Side-chain edits in a minibinder against molybdenum cofactor guanylyltransferase

The target was molybdenum cofactor guanylyltransferase from Helicobacter pylori.

Target sequence: MKNPIIDNIPCVLLAGGKSSRFITNNIQTNKALMPLKSYSSLLEYQYTRLLKLFKKVIISTKKSYELNAPYLLEKESDLFSPLFGIHNAFLTLQTPYIFFIPIDTPLVSFESIKALCGIKNFSVTYAKSPTKEHYLISLWHQNTLNALIYALKTQNYRLSDLVKNTSSVAINFDKEEEFLNLNTLKDYELAVQILKKRANG

Starting binder sequence: SVENMSLSEIIEKAEELVKEGKERKAAGDPKRKDFLKREYKKYEGNEEVSLILNMLILEDDSVDLFMKFLKSKQ

Backbone model:
């Protein structure tokens, strides 16, 4: 087994939001359970690949899964904000830094993750692609706790507001395809094509 | 129509295509990819069938896992 490269920053895989639902004309399911790249589930794919880079990977979720992995269980709620999972992760893990990534961005490269984890001394170091900011693909410092508490207390769940009110930085990446969210079967079709190209090239 | 296939119709067609794609691959059929691309154009309006066809064209190992996933949704 290859030694993990990042041993002092846990990775928290975000699997508990409203965006975890996948709906087509014929299928309604949890994205976590969609197959990808020889894995029976997106959850297993993401968890397994992230363990190649991080010593510690933990799944933040509202429900139990069969995958044998560490979990941070969120309180069951009709509110779908990643801020609850991020807050819970810092309260539980009590570590200076946590790297967050959503389950539905399986194409983010190890090079991009390493770049994000290497830019410390900010409250949030987050990814920016040519088209938008990806606040949930990001390294967070524990000094965000007061801002998290305030956002939850005032029910302001906009990540852009939290980032603007903290000492945070965007890291620009030039490959939009890394940041593809898997929301539709056409997104999955594109992801299959991208993953095949990477294997061949 | 292709866009309005029921899940059972989608699974039946996808099973047929997976079987045909695997049989042609095992036989070394030089027309396999052309056949699959013609079927892809025919079913392009159906997300599930076109995804299966794309996986077959690319010879992606996850095609069987996606078939199992589709069947679990019946």
């Amino acid at each position: 087994m290859k030694n993990p490269i990042i041993d002092n920053i846990p990775c928290v895989l975000l699997a508990g939001g409203k965006s975890s639902r996948f709906i087509t004309n014929n299928i309604q399911t949890n994205k976590a359970l969609m197959p990808l790249k020889s894995y029976s589930s997106l959850l297993e794919y993401q968890y397994t690949r992230l363990l190649k880079l991080f010593k510690k990977v933990i799944i933040s979720t509202k429900k139990s899964y069969e995958l044998n992995a560490p979990y941070l269980l969120e309180k069951e709620s009709d509110l779908f904000s990643p801020l609850f999972g991020i807050h819970n992760a810092f309260l539980t893990l009590q570590t200076p830094y946590i790297f967050f990534i959503p389950i539905d961005t399986p194409l983010v490269s190890f090079e991009s993750i390493k770049a994000l984890c290497g830019i410390k001394n900010f409250s949030v170091t987050y990814a920016k692609s040519p088209t938008k900011e990806h606040y949930l693909i990001s390294l967070w410092h524990q000094n965000t706790l007061n801002a998290l508490i305030y956002a939850l207390k005032t029910q302001n769940y906009r990540l852009s507001d939290l980032v603007k009110n903290t000492s945070s930085v965007a890291i620009n990446f030039d490959k939009e395809e890394e940041f593809l969210n898997l929301n539709t079967l056409k997104d999955y079709e594109l992801a299959v094509q991208i993953l095949k190209k990477r294997a061949n090239g | 129509s292709v866009e309005n296939m029921s899940l059972s119709e989608i699974i039946e067609k996808a099973e047929e295509l997976v079987k045909e794609g695997k049989e042609r691959k095992a036989a070394g059929d030089p027309k396999r990819k052309d056949f699959l691309k013609r079927e892809y154009k025919k079913y392009e309006g159906n997300e599930e069938v076109s995804l299966i066809l794309n996986m077959l064209i690319l010879e992606d190992d996850s095609v069987d896992l996606f078939m199992k996933f589709l069947k679990s949704k019946q």

All structures and binding changes described here were computed predictions, not experimental observations.

1. The first mutant combined two binder edits, Leu58 to Ile and Leu65 to Gly, and was a far poorer predicted binder. Leu58, in helix 3, had rested against target Val192, Gln193 and Lys196, while Leu65, in helix 4, had covered target Pro35, Ser38, Tyr39 and Ser40. The mutant could not be placed reliably. Glycine offers no side chain and weakens helices, a plausible cause, although the edits were not separated.

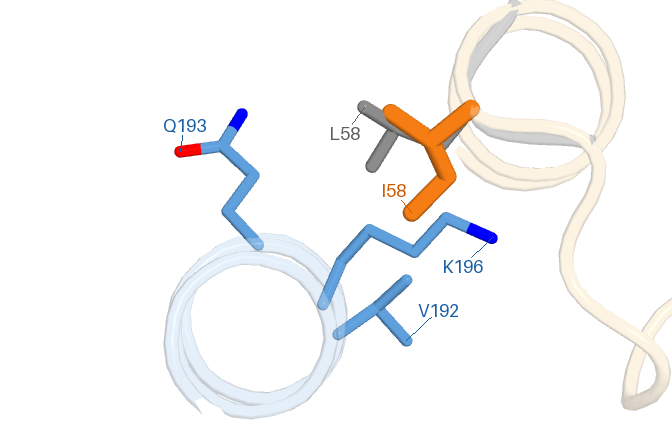
Leu58 to Ile, overlaid on the parent pose near target Val192, Gln193 and Lys196, with the old side chain gray, the new one orange and target residues blue. Here and below, any dashes link polar atoms that lie close in one sampled model; some don't hold up in repeat predictions, and the text doesn't count them.

2. Leu7 to Pro, in helix 1, was strongly disfavored by the calculation. Leu7 had only grazed target Asn26, yet no dependable complex emerged when this edit was made in the starting sequence. So slight a contact did not explain the loss.

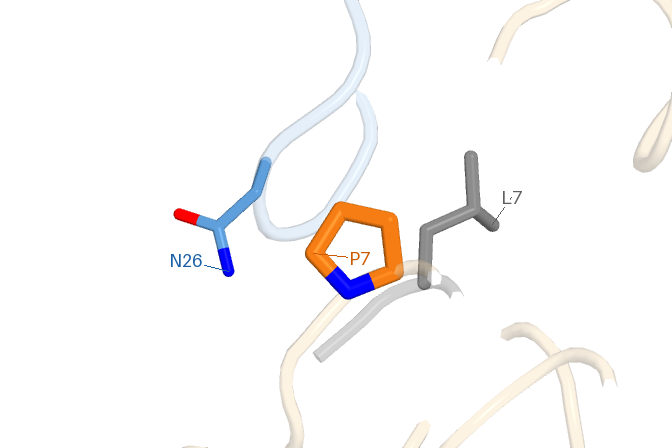
Leu7 to Pro beside target Asn26.

3. With Leu51 to Asp and Leu65 to Phe, predicted affinity was much lower, and the binding geometry was uncertain. Leu51, in helix 3, had lain against target Tyr188 and Glu189, where aspartate would bring like charges together. Phenylalanine may also have crowded the surface around target Pro35. Either edit could have been responsible.

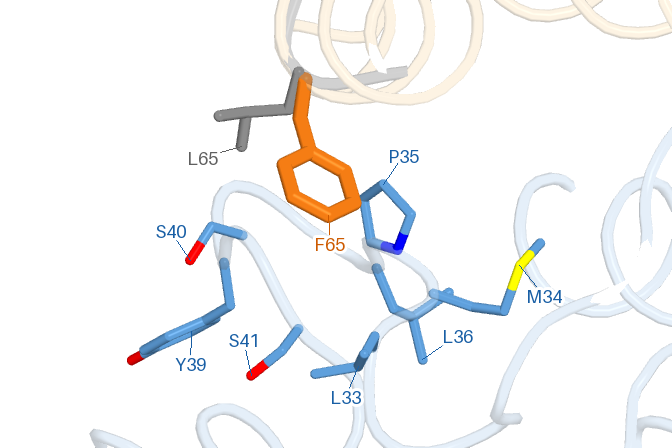
Leu65 to Phe, overlaid on the parent pose near target Met34, Pro35, Tyr39 and Ser40.

4. Ser6 to His together with Glu47 to Ile was predicted to be highly deleterious. Ser6, in a loop, had brushed target Asn26, and Glu47, in helix 3, had leaned on target Leu185. Isoleucine might seem a natural partner for leucine, but no convincing arrangement resulted, and the cause remained unclear.

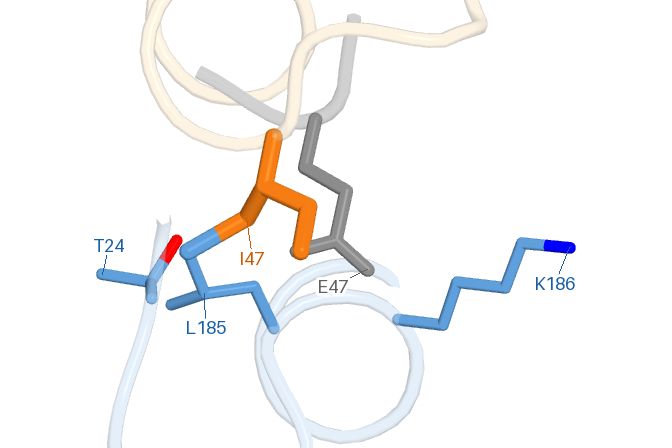
Glu47 to Ile with target Thr24, Leu185 and Lys186.

5. The Glu48 to Lys mutant was expected to be a much weaker binder. From helix 3, Glu48 had hydrogen-bonded to target Thr24 and Asn26 and touched target Ile27 and Leu185. A lysine side chain cannot accept hydrogen bonds as glutamate does and perhaps offered too little packing in exchange, though its placement was too doubtful to tell.

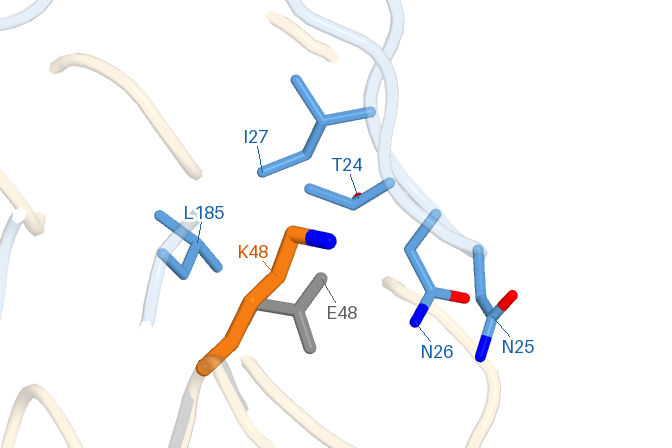
Glu48 to Lys, overlaid on the parent pose near target Thr24, Asn26, Ile27 and Leu185.

6. Asp61 to Ile gave a far poorer predicted binder, without a trustworthy docked position. Asp61 had scarcely reached target Ser38, so the contacts offered little explanation. Aspartate often stabilizes the start of a helix, and it may have done so for helix 4.

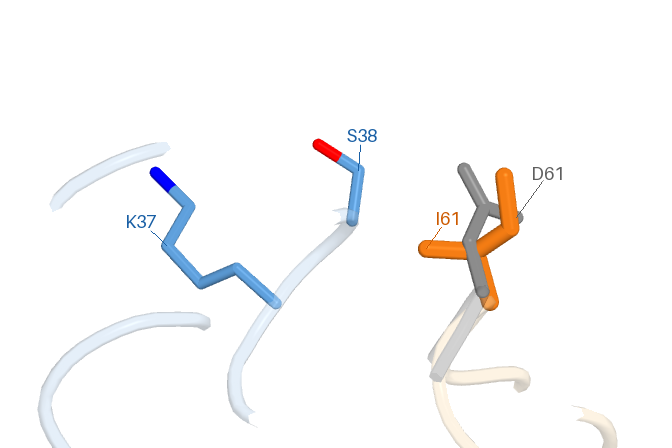
Asp61 to Ile near target Lys37 and Ser38.

7. Lys37 to Asn, in the binder's helix 2, was predicted to be neutral. Neither side chain made lasting contact with the target, which probably explained the tolerance. The starting design remained the parent sequence.

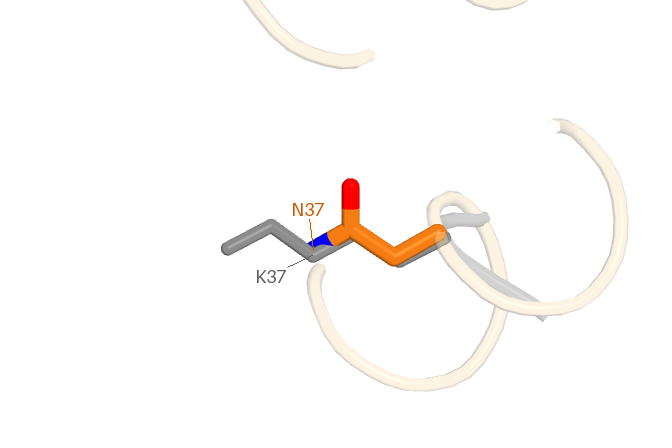
The binder edit Lys37 to Asn, with no target residue near enough to draw.

8. Tyr40 to Lys with Asn54 to Lys was favored by the calculation. In helix 2, Tyr40 had touched and hydrogen-bonded to target Glu189, whereas Lys40 formed a salt bridge with it. In helix 3, Asn54 had lain against target Glu189 and Gln193; Lys54 kept the former contact and hydrogen-bonded to the latter residue. New hydrogen bonds also joined binder Ser50 to target Glu189, and the binder's Met5 backbone to target Asn26. Positive charge probably suited this acidic spot, although neither lysine was tested alone. Both entered the parent sequence.

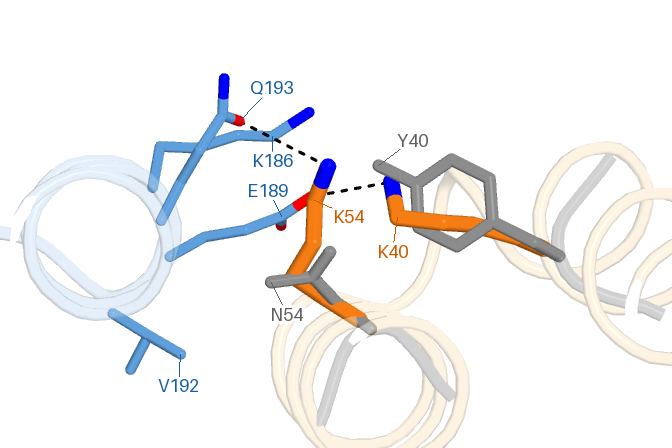
Tyr40 to Lys and Asn54 to Lys with target Lys186, Glu189, Val192 and Gln193.

9. Ser50 to Gln, in helix 3, left predicted affinity about unchanged. The hydrogen bond to target Glu189 dwindled to a glancing contact, and binder Met5 lost its bond to target Asn26. New packing of binder Glu47 on target Lys186 and binder Leu70 on target Ile27 may have compensated. The parent sequence kept Ser50.

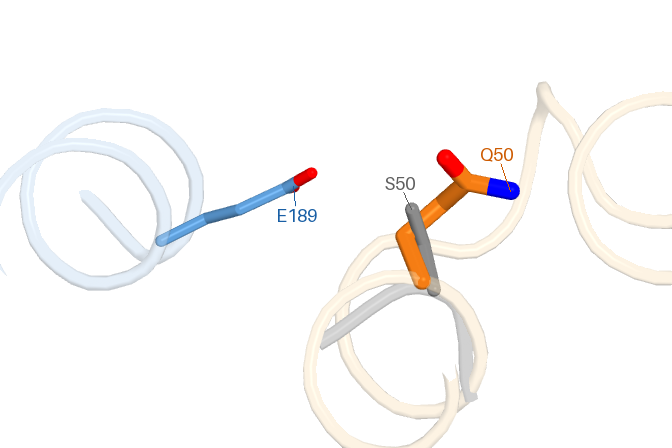
Ser50 to Gln beside target Glu189.

10. A mutant carrying Glu48 to Ser and Phe69 to Ile was expected to be a far weaker binder. Glu48 had linked target Thr24 and Leu185, and Phe69, in helix 4, had covered target Thr29, Met34 and Pro35. Two smaller side chains may have left this region underfilled, but no credible complex was available to show it.

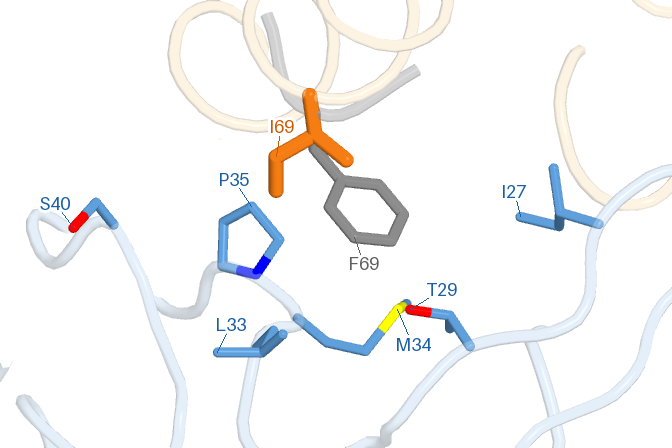
Phe69 to Ile, overlaid on the parent pose near target Thr29, Leu33, Met34 and Pro35.

11. The calculation heavily disfavored Glu47 to Arg combined with Phe66 to Leu, leaving the binding mode unresolved. Glu47 had contacted target Leu185, and Phe66, in helix 4, target Pro35. Repulsion between arginine and nearby target Lys186 was one possible cause, and loss of the aromatic ring another.

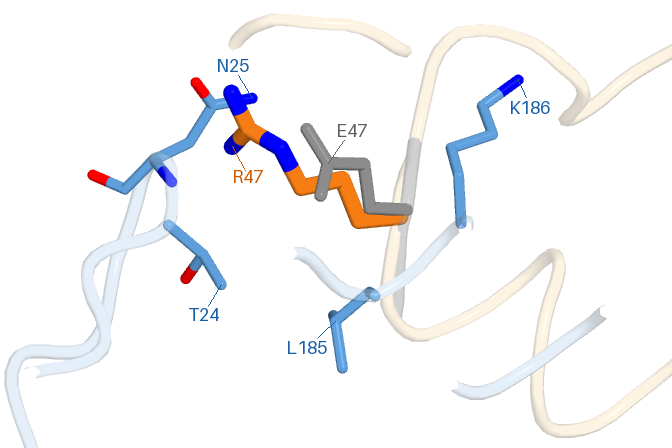
Glu47 to Arg, overlaid on the parent pose near target Thr24, Asn25, Leu185 and Lys186.

12. For Glu48 to Met with Ser62 to Glu, predicted affinity was lower. Met48 lay against target Thr24, Ile27 and Leu185 but lacked the hydrogen bond to Thr24. In helix 4, Glu62 kept serine's contact with target Lys37 and added a hydrogen bond to the target's Ser38 backbone. Elsewhere, binder Leu58 lost its backbone bond to target Lys196. The lost bonds may have outweighed the gains, and neither edit was retained.

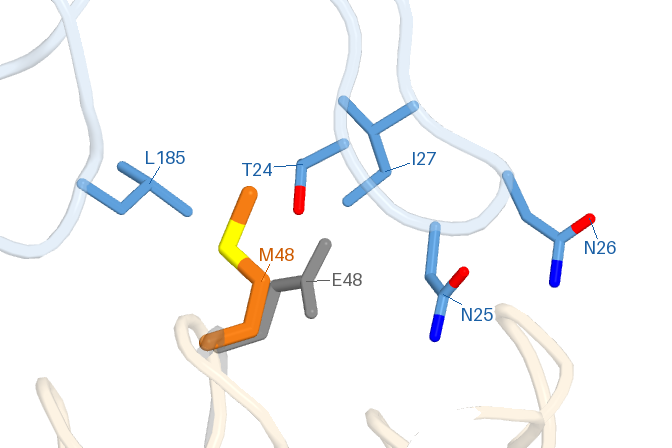
Glu48 to Met among target Thr24, Asn26, Ile27 and Leu185.

13. Glu48 to Trp produced a better predicted binder. Tryptophan hydrogen-bonded to the target's Thr24 backbone, kept the contact with target Leu185, and reached target Asn25, Ile27, Thr29 and Met34. Binder Gly45 and Glu47 gained backbone hydrogen bonds to target Asn25, while binder Met5 and Leu58 lost theirs to the target. The indole ring combines a broad nonpolar face with a hydrogen-bond donor, which probably set it apart from lysine, serine and methionine. Trp48 joined the parent sequence.

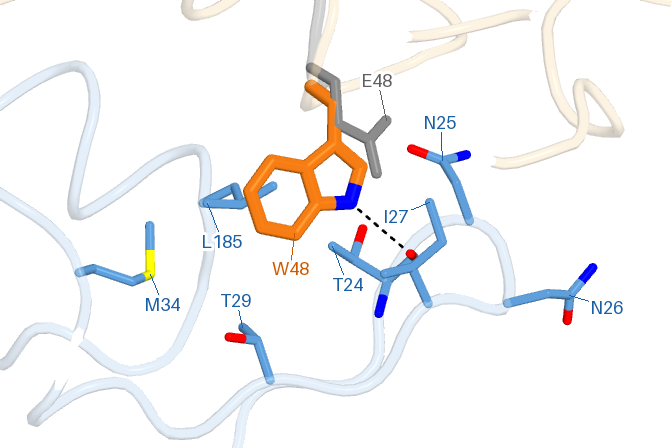
Glu48 to Trp among target Thr24, Asn25, Ile27, Thr29, Met34 and Leu185.

14. Leu7 to Pro plus Leu51 to Val was predicted to be beneficial, and both edits were carried forward. Pro7 touched target Asn26 as well as Ile27, which Leu7 had contacted in the parent sequence. Val51, nonpolar unlike the earlier aspartate, stayed against target Tyr188 and Glu189 and added Leu185. Binder Ile10 settled against target Asn25 and Ile27, and binder Met5 regained its bond to target Asn26. Since proline alone had been strongly disfavored, its effect apparently depended on Val51 or the intervening edits.

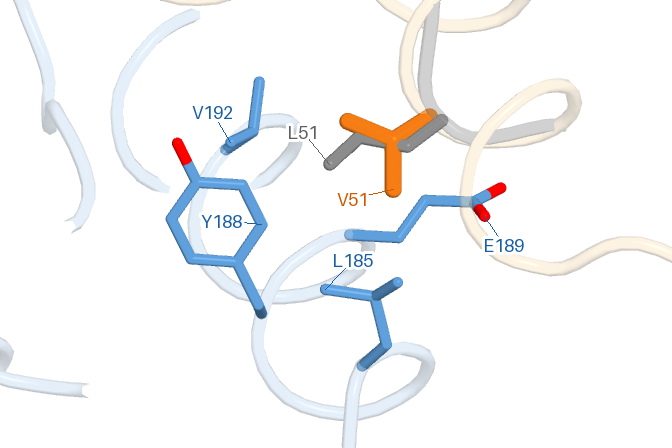
Leu51 to Val with target Leu185, Tyr188, Glu189 and Val192.

15. Leu65 to Val with Phe66 to Tyr made a much poorer predicted binder. Tyr66 preserved phenylalanine's contacts with target Met34, Pro35 and Tyr188, but Val65 only skimmed target Pro35, Ser38, Tyr39 and Ser40, which leucine had covered. Binder Lys73 also lost its packing against target Thr29. Valine's shorter reach seemed the likelier cause, though tyrosine could have contributed.

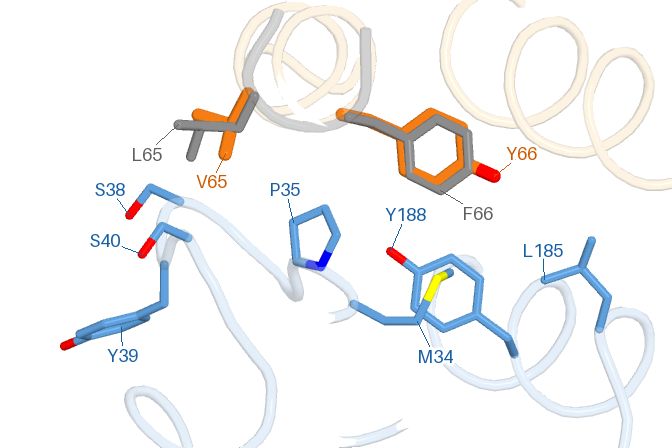
Leu65 to Val and Phe66 to Tyr with target Met34, Pro35, Ser38, Tyr39, Ser40 and Tyr188.

The best design was mutant 14, a far better predicted binder than the start, with a confidently modelled interface. It carried Leu7 to Pro, Tyr40 to Lys, Glu48 to Trp, Leu51 to Val and Asn54 to Lys.

Final binder sequence: SVENMSPSEIIEKAEELVKEGKERKAAGDPKRKDFLKREKKKYEGNEWVSVILKMLILEDDSVDLFMKFLKSKQ

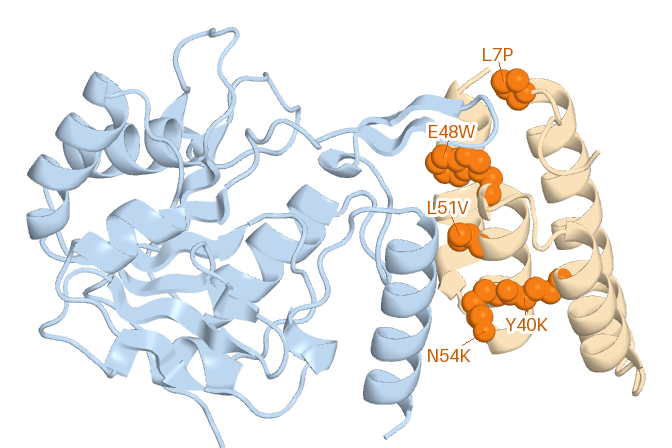
The final complex, with the target pale blue, the binder pale orange and side chains that differ from the start as orange spheres.

Overall, the predictions favored a large, hydrogen-bonding aromatic residue at binder position 48, spanning target Thr24, Ile27, Met34 and Leu185. Around target Glu189, they favored lysines at binder positions 40 and 54, with a nonpolar side chain at 51. Binder Met55 and Leu58 continued the packing along that target helix, while binder Leu65, Phe66 and Phe69 supplied bulky nonpolar cover around target Pro35.

In the binder, the calculation disfavored lysine at 48 and isoleucine at 61, and accepted proline at 7 only alongside other edits. It also disfavored every pair of edits that replaced Glu47, Leu65, Phe66 or Phe69, or put an acid at 51, so those changes looked best avoided, although none was tested alone.